Binding a DUF2007 domain with an antibody Fv

The target is a DUF2007 domain-containing protein from a Candidatus Anoxychlamydiales bacterium, or possibly one domain of it. The site combines a helix rich in charged residues, neighbouring strands with several hydrophobic side chains, and nearby loops, including the N-terminus.

Target sequence: MSEIVCIKIFIDKLKAEICKDYLSKEGIVSYLNSDDCGGLEPQMAIHGVKLMVNEEDSKRALALISDLETN

Starting Fv: VH: EVQLVESGGGVVQPGGSLRLSCAASGFTLRDYWMHWVRQAPGKGLEWVSVIGLSGSTTYYADSVKGRFSISRDDSKNSLYLQMNSLRTEDTALYYCAKEGVEIDDGSEIPGDFLDVWGQGTTVTVSS VL: QSVLTQPPSASGTPGQRVTISCSGSSSNIGRFSVNWYQQLPGTAPKLLIYSNSNRPSGVPDRFSGSKSGTSASLAISGLQSEDEADYYCAAWDSSNLYVFGGGTKLTVL

Predicted starting complex, target first:
């Protein structure tokens, strides 16, 4: 089973969904993961949304996401 | 102290085999992609191979594909390069190198740069 | 076949500014970050610049990197005799290969 790795963390969930859709159009399966359930400190409770991909796609996915970050 | 130490180099005839080792200390090998890079005498750097975290994601330079095999043993904190069907053009100093990470919003994400290098082990292929 | 092109040599006098170019293609520098490595004579390479322009801890701010399109540049200001070394640019390529430039030998006159 291939490793799942985080390539970017988003504060804005909508931007994360846009990136996920872009990766899907490029043939890269990706996942959104948030571990913000139950956080007690307000600033620590905002953990962001992790964009995750299979390890074999990580270098290509990083390059594609880097293009979107400049916009 | 973060350190990489290569070993297993030597002199071998064309068609022979060698197994290189790279021992990591001061960090957990499991967390990083690992590379082999070589440098022929008086020449520039040539990338050889990389292995991902799972050990199943591997890539090779065209010049070594099918002859070299990269592997890792995270329980021994070590990286390996099995070199088969060696040729005179494989003569070089072989480095192992650790991929770095970047900090994004307080979290580590994969880098694409080699931040720690060993001192290398010499492989000489001659008849 | 994607090959990063660097001038084979560069030179300057102490205190001056020198730049080293690195030319690639849309499959490497055009898509991926450029990293720079310094290799002092008889030693292993050392990371000098990563992610186009970032300096690792311990690298003086007189070293700077930049990228435009499919080209990158390393600039060294306030040149010192200990900067005499070989310099390599590097990047991933969309073919899943990590590629180095041919290297630039910097001489401090």
């Amino acid at each position: 089973m291939s490793e799942i790795v985080c390539i970017k963390i988003f504060i804005d969930k909508l931007k994360a969904e846009i990136c996920k859709d872009y990766l899907s159009k490029e043939g890269i399966v990706s996942y959104l993961n948030s571990d913000d359930c139950g956080g007690l400190e307000p600033q620590m409770a905002i953990h962001g949304v992790k964009l995750m991909v299979n390890e074999e796609d990580s270098k290509r996915a990083l390059a594609l996401i880097s293009d979107l970050e400049t916009n | 102290e973060v350190q990489l130490v290569e070993s297993g180099g030597g002199v071998v005839q064309p068609g022979g085999s060698l197994r290189l080792s790279c021992a990591a200390s001061g960090f957990t090998l499991r967390d990083y992609w690992m590379h082999w890079v070589r440098q022929a005498p008086g020449k520039g750097l040539e990338w050889v191979s990389v292995i991902g975290l799972s050990g199943s994601t591997t890539y090779y330079a065209d010049s070594v594909k099918g002859r070299f095999s990269i592997s890792r043993d995270d329980s021994k904190n070590s990286l390996y390069l099995q070199m088969n069907s060696l040729r005179t053009e494989d003569t070089a100093l072989y480095y192992c190198a650790k991929e770095g990470v970047e900090i994004d919003d307080g979290s580590e994400i994969p880098g694409d740069f080699l931040d720690v290098w060993g001192q290398g082990t010499t492989v000489t292929v001659s008849s | 076949q994607s090959v990063l092109t660097q001038p084979p040599s560069a030179s300057g006098t102490p205190g001056q500014r020198v730049t080293i170019s690195c030319s690639g293609s849309s499959s490497n520098i055009g898509r991926f970050s450029v990293n720079w490595y310094q290799q002092l004579p008889g030693t292993a390479p050392k990371l000098l610049i990563y992610s186009n322009s970032n300096r690792p801890s311990g690298v003086p701010d007189r070293f700077s990197g930049s990228k435009s399109g499919t080209s990158a540049s390393l600039a060294i200001s306030g040149l010192q005799s200990e900067d005499e070394a070989d310099y390599y640019c590097a990047a991933w390529d969309s073919s899943n290969l990590y590629v180095f430039g041919g290297g630039t030998k910097l001489t401090v006159l």

Numbering runs sequentially along each chain rather than following an antibody scheme. Nothing here is measured: every structure and every effect on binding is predicted. In each step, a script makes substitutions in the parent, meaning the best design so far.

Step 1 is heavy-chain W33H, in CDR-H1, where the tryptophan rests against target E55 and K59. When it is introduced, predicted binding weakens, and the parent stays. The variant cannot be placed reliably on the target. Histidine's smaller ring probably covers the aliphatic stems of those helix residues less well.

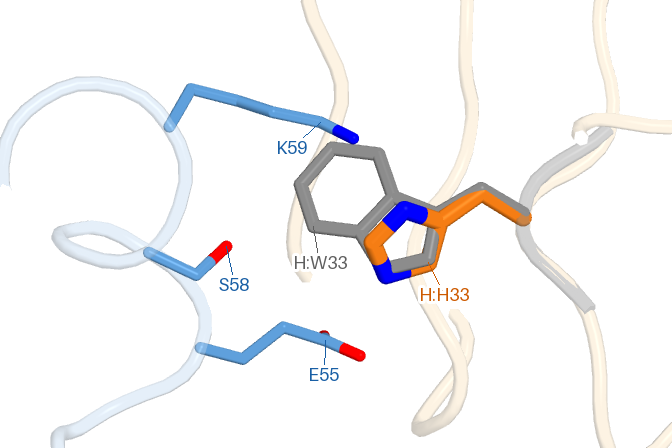
Heavy-chain W33H is laid onto the parent's pose, with the old side chain gray, the new one orange, and target E55, S58 and K59 blue. Here and below, any dashes link polar atoms that lie close in one sampled model; a bond that most other predictions lack is treated as absent in the text.

Step 2 is heavy-chain P110L + light-chain W92D. The CDR-H3 proline grazes target C6, I7 and L62, while the CDR-L3 tryptophan lies against target K59. Predicted affinity stands below the parent's, so both are dropped. No dependable binding geometry emerges. A reshaped loop or lost aromatic cover for the lysine could each be responsible.

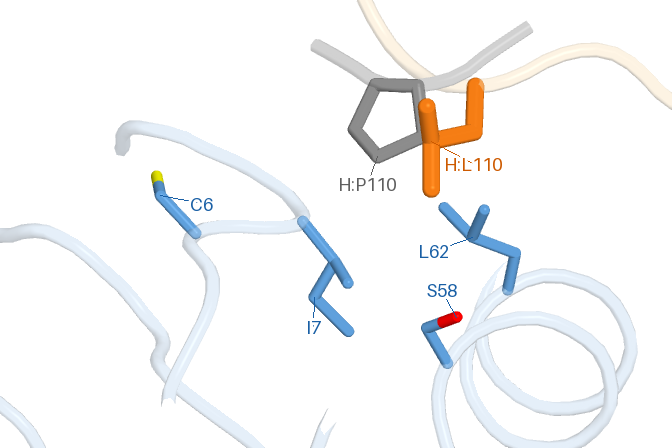
Heavy-chain P110L is shown with target C6, I7, S58 and L62.

Step 3, heavy-chain E99Q, changes a CDR-H3 glutamate that forms a salt bridge with target K59. Should it be adopted, the target is expected to be held more weakly, so glutamate stays. The variant's placement is uncertain, but glutamine is nearly the same size and neutral, which suggests that the charge matters.

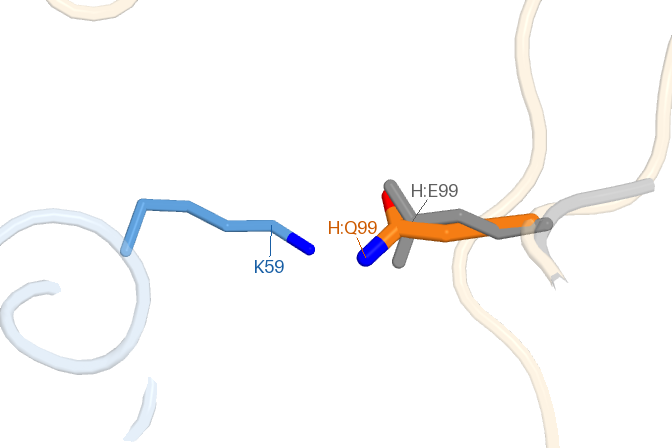
Heavy-chain E99Q is laid onto the parent's pose beside target K59.

Step 4 is heavy-chain L53K+S107V. The CDR-H2 leucine touches target E3 and E55, hydrogen bonding to the latter through its backbone, and the CDR-H3 serine touches target I9. With the pair introduced, modelled binding improves, and this becomes the parent. The lysine keeps the backbone bond and forms a salt bridge with target E3, the valine meets target C6 and I9, and heavy-chain P110 settles against target L62. Both charge pairing and added hydrophobic contact are plausible causes, and this step cannot separate them.

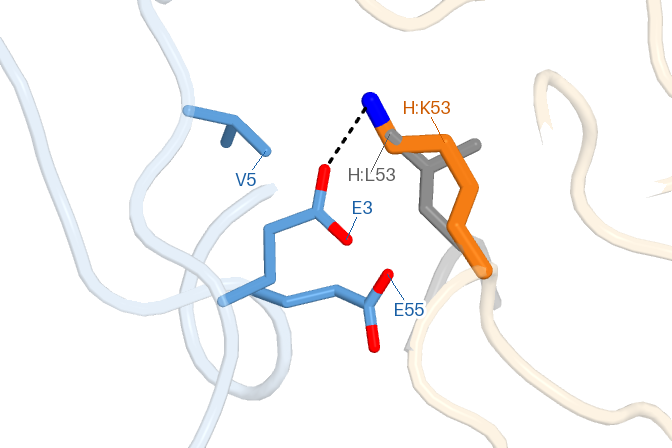
Heavy-chain L53K is shown with target E3, V5 and E55.

Step 5 is heavy-chain T57N, in CDR-H2. The threonine hydrogen bonds to target E55 and leans on target E56. Computed affinity falls far below the parent's, and the substitution is discarded. There is no trustworthy model of this complex. Asparagine can also donate hydrogen bonds, so its different reach and shape may be the problem.

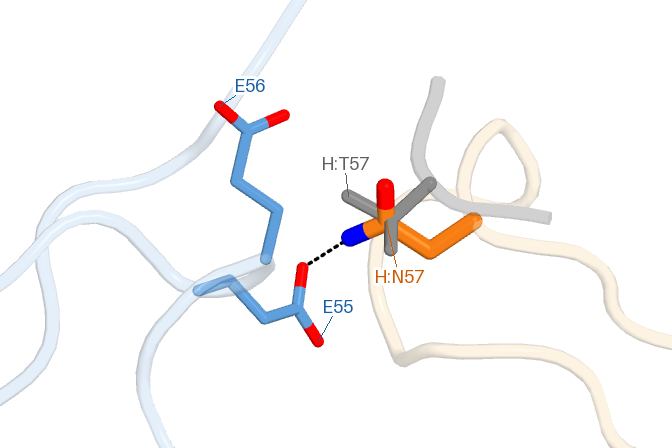
Heavy-chain T57N is shown with target E55 and E56.

Step 6, heavy-chain D105M, replaces a CDR-H3 aspartate that only brushes target I9. With methionine there, the target is predicted to be held more tightly, and the change is carried forward. The new side chain lies across target I9 and I11, and heavy-chain D104 gains a hydrogen bond to the backbone of target I9. A flexible nonpolar side chain likely suits these isoleucines better than a carboxylate does.

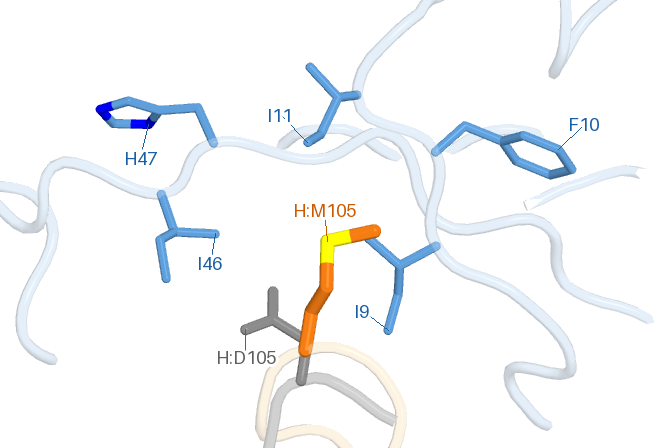
Heavy-chain D105M is shown with target I9, F10, I11, I46 and H47.

Step 7 is light-chain R31S, at a CDR-L1 arginine that scarcely reaches target A63. When it is introduced, predicted binding improves, giving a new parent. Serine makes the same marginal contact, so the contacts do not explain the gain.

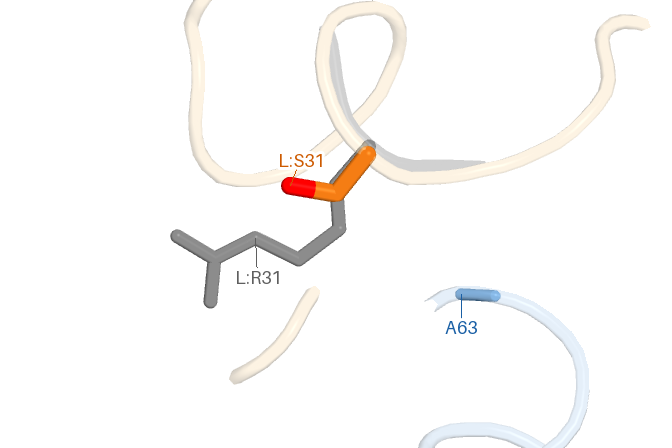
Light-chain R31S is shown with target A63.

Step 8 is heavy-chain Y59I + light-chain F32W. The CDR-H2 tyrosine hydrogen bonds to the backbone of target E56, and the CDR-L1 phenylalanine covers target K59, R60 and A63. Modelled affinity stands far below the parent's, and neither is kept. Isoleucine makes no lasting contact, whereas tryptophan covers the same residues as before. Losing the tyrosine hydroxyl is a plausible cost, though the bulkier light-chain ring may also contribute.

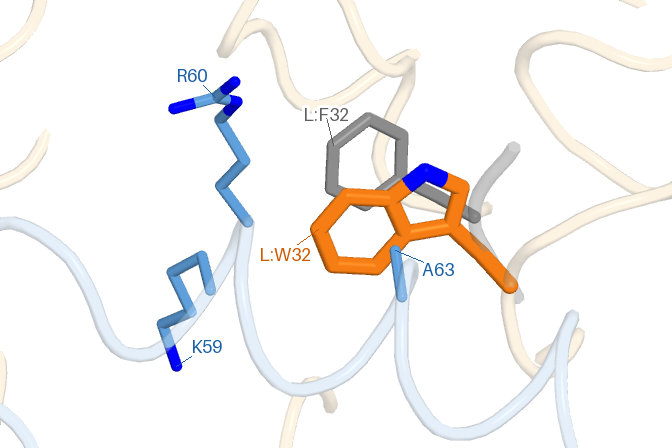
Light-chain F32W is shown with target K59, R60 and A63.

Step 9 is heavy-chain W33D+G111Y. The tryptophan sits against target E55 and K59, and the CDR-H3 glycine's backbone hydrogen bonds to that lysine. Should both be adopted, a much weaker hold is expected, so the parent stays. The variant finds no convincing placement. Aspartate would swap a broad ring for negative charge near target E55, and tyrosine may crowd the loop. Either could account for the loss.

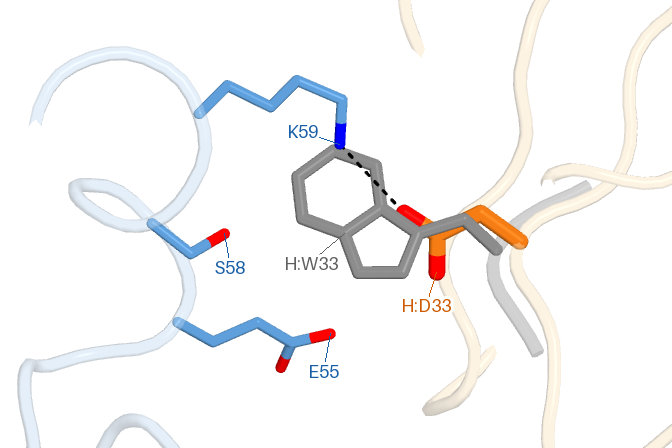
Heavy-chain W33D is shown with target E55, S58 and K59.

Step 10 is heavy-chain G55E + light-chain L97T, in CDR-H2 and CDR-L3. Neither original residue touches the target consistently. When they are introduced, computed binding improves, and both join the parent. The new residues also lack steady contacts. Elsewhere, heavy-chain T57 gains packing with target E55, and heavy-chain P110 with target V5 and S58. Meanwhile, heavy-chain K53 loses its salt bridge to target E3, and heavy-chain S54 its side-chain hydrogen bond to target E55. The loops may seat differently, but this mixed exchange offers no clear explanation.

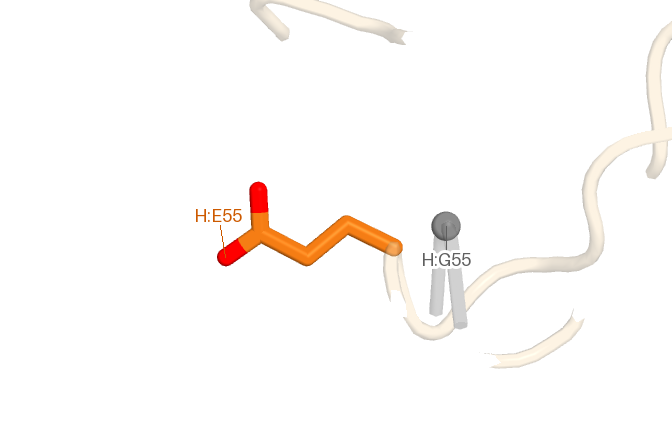
Heavy-chain G55E is shown with no target residue near enough to draw.

Step 11, heavy-chain S56Q, alters a CDR-H2 serine that skims target M1. Predicted affinity is about level with that of the parent, which is retained. Glutamine makes equally slight contact, suggesting that this peripheral position contributes little.

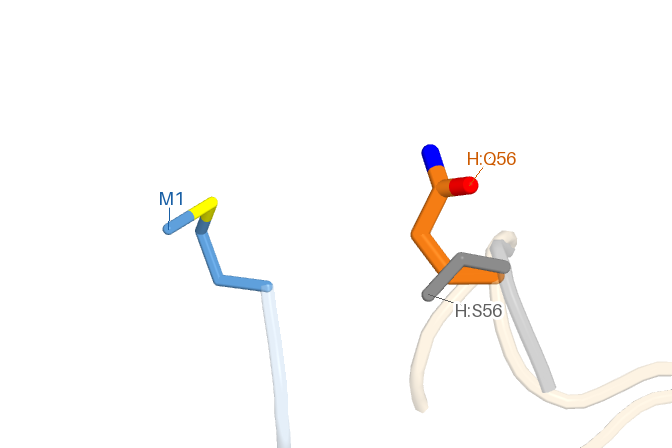
Heavy-chain S56Q is shown with target M1.

Step 12 is heavy-chain G52S + light-chain F32S. The CDR-H2 glycine just reaches target E55, while the phenylalanine spans target K59, R60 and A63. With these adopted, the target would be held far more weakly in the model, so they are dropped. The light-chain serine keeps only a faint contact with target A63. The heavy-chain serine hydrogen bonds to target E55, but heavy-chain T57 loses its grip on that glutamate. Lost aromatic packing and a disturbed CDR-H2 could both matter.

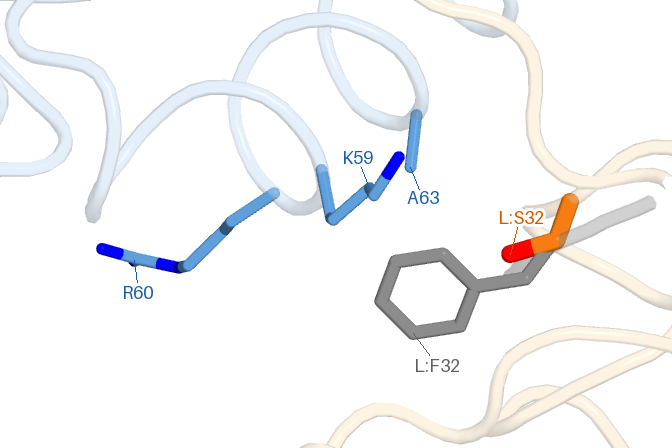
Light-chain F32S is shown with target K59, R60 and A63.

Step 13, heavy-chain G52D, changes that same glycine beside target E55 on its own. When it is introduced, predicted binding weakens, and glycine stays. Aspartate puts like charge next to target E55, which loses its hydrogen bonds with heavy-chain S54 and T57. New salt bridges from heavy-chain K53 to target E3 and E55 apparently do not compensate. Since the threonine's bond also disappears in the serine variant, crowding may matter as well as repulsion.

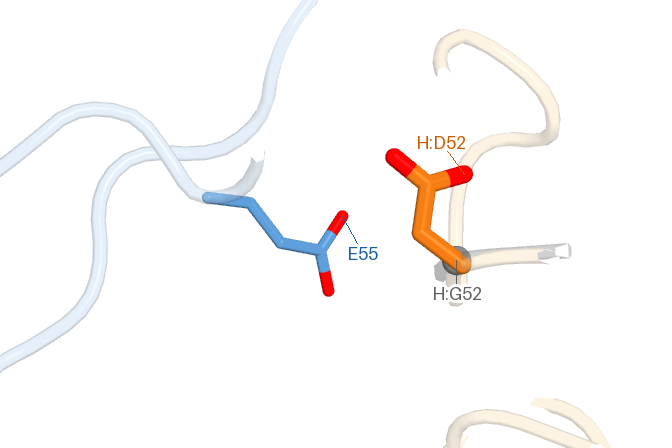
Heavy-chain G52D is shown with target E55.

Step 14 is heavy-chain T57S+D104L. The threonine hydrogen bonds to target E55 and packs against it and target E56, while the CDR-H3 aspartate rests on target I9. Computed affinity stands below the parent's, and the pair is set aside. Serine keeps the bond but loses the packing, presumably for want of a methyl group. Leucine hardly reaches target I9, and other CDR-H3 contacts with target I11 and L62 disappear. Either substitution could be costly.

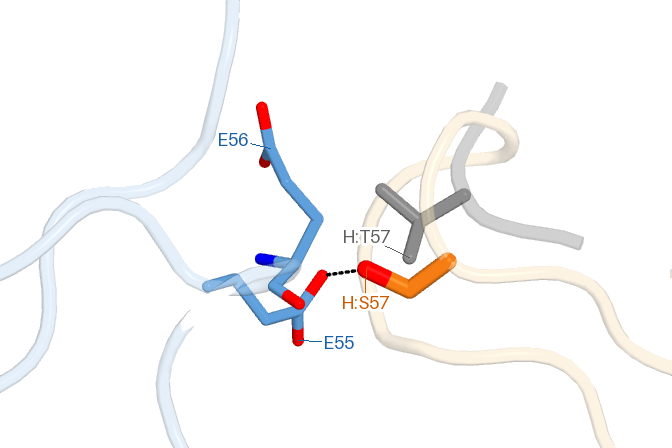
Heavy-chain T57S is shown with target E55 and E56.

Step 15 is heavy-chain I109F + light-chain F32S. The CDR-H3 isoleucine nestles against target C6, I7 and L62, and the phenylalanine against target K59, R60 and A63. Should the pair be adopted, the predicted hold is far weaker, so the parent stays. The new heavy-chain ring contacts target C6 through I9 but leaves L62, and the serine has no stable contact. Packing on target I11, E55 and S58 also thins. Both pairs containing light-chain F32S fare very poorly, which points toward the missing ring, although that substitution is never isolated.

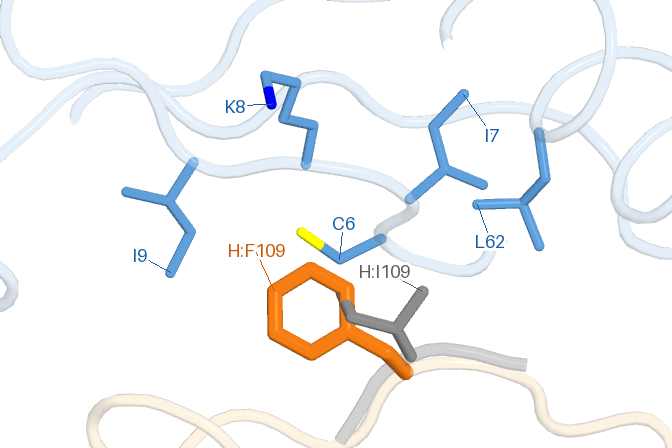
Heavy-chain I109F is shown with target C6, I7, K8, I9 and L62.

The best design overall comes from step 10 and carries heavy-chain L53K+G55E+D105M+S107V and light-chain R31S+L97T. It is predicted to bind far better than the starting Fv, with a confidently modelled interface.

Final Fv: VH: EVQLVESGGGVVQPGGSLRLSCAASGFTLRDYWMHWVRQAPGKGLEWVSVIGKSESTTYYADSVKGRFSISRDDSKNSLYLQMNSLRTEDTALYYCAKEGVEIDMGVEIPGDFLDVWGQGTTVTVSS VL: QSVLTQPPSASGTPGQRVTISCSGSSSNIGSFSVNWYQQLPGTAPKLLIYSNSNRPSGVPDRFSGSKSGTSASLAISGLQSEDEADYYCAAWDSSNTYVFGGGTKLTVL

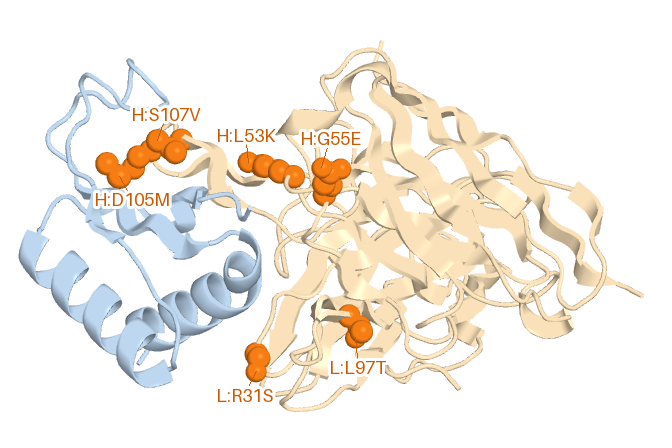
The whole final complex has the target pale blue, the binder pale orange, and side chains that differ from the start as orange spheres.

The predictions favor a binder that surrounds two residues of the target helix. Target K59 wants the negative charge of heavy-chain E99, a backbone hydrogen bond from heavy-chain G111, and aromatic cover from heavy-chain W33 and light-chain F32 and W92. Target E55 wants hydrogen bonds from heavy-chain W33, T57 and the CDR-H2 backbone, with heavy-chain G52 apparently leaving room for them.

Along the strand, the predictions favor nonpolar CDR-H3 side chains: heavy-chain M105 on target I9 and I11, with heavy-chain V107, I109 and P110 extending that cover across target V5, C6, I7 and onto L62 in the helix. Of these, only the methionine is tested alone. The things to avoid are shrinking the aromatics around target K59, neutralizing its salt-bridge partner, replacing heavy-chain T57, and putting bulk or negative charge directly against target E55.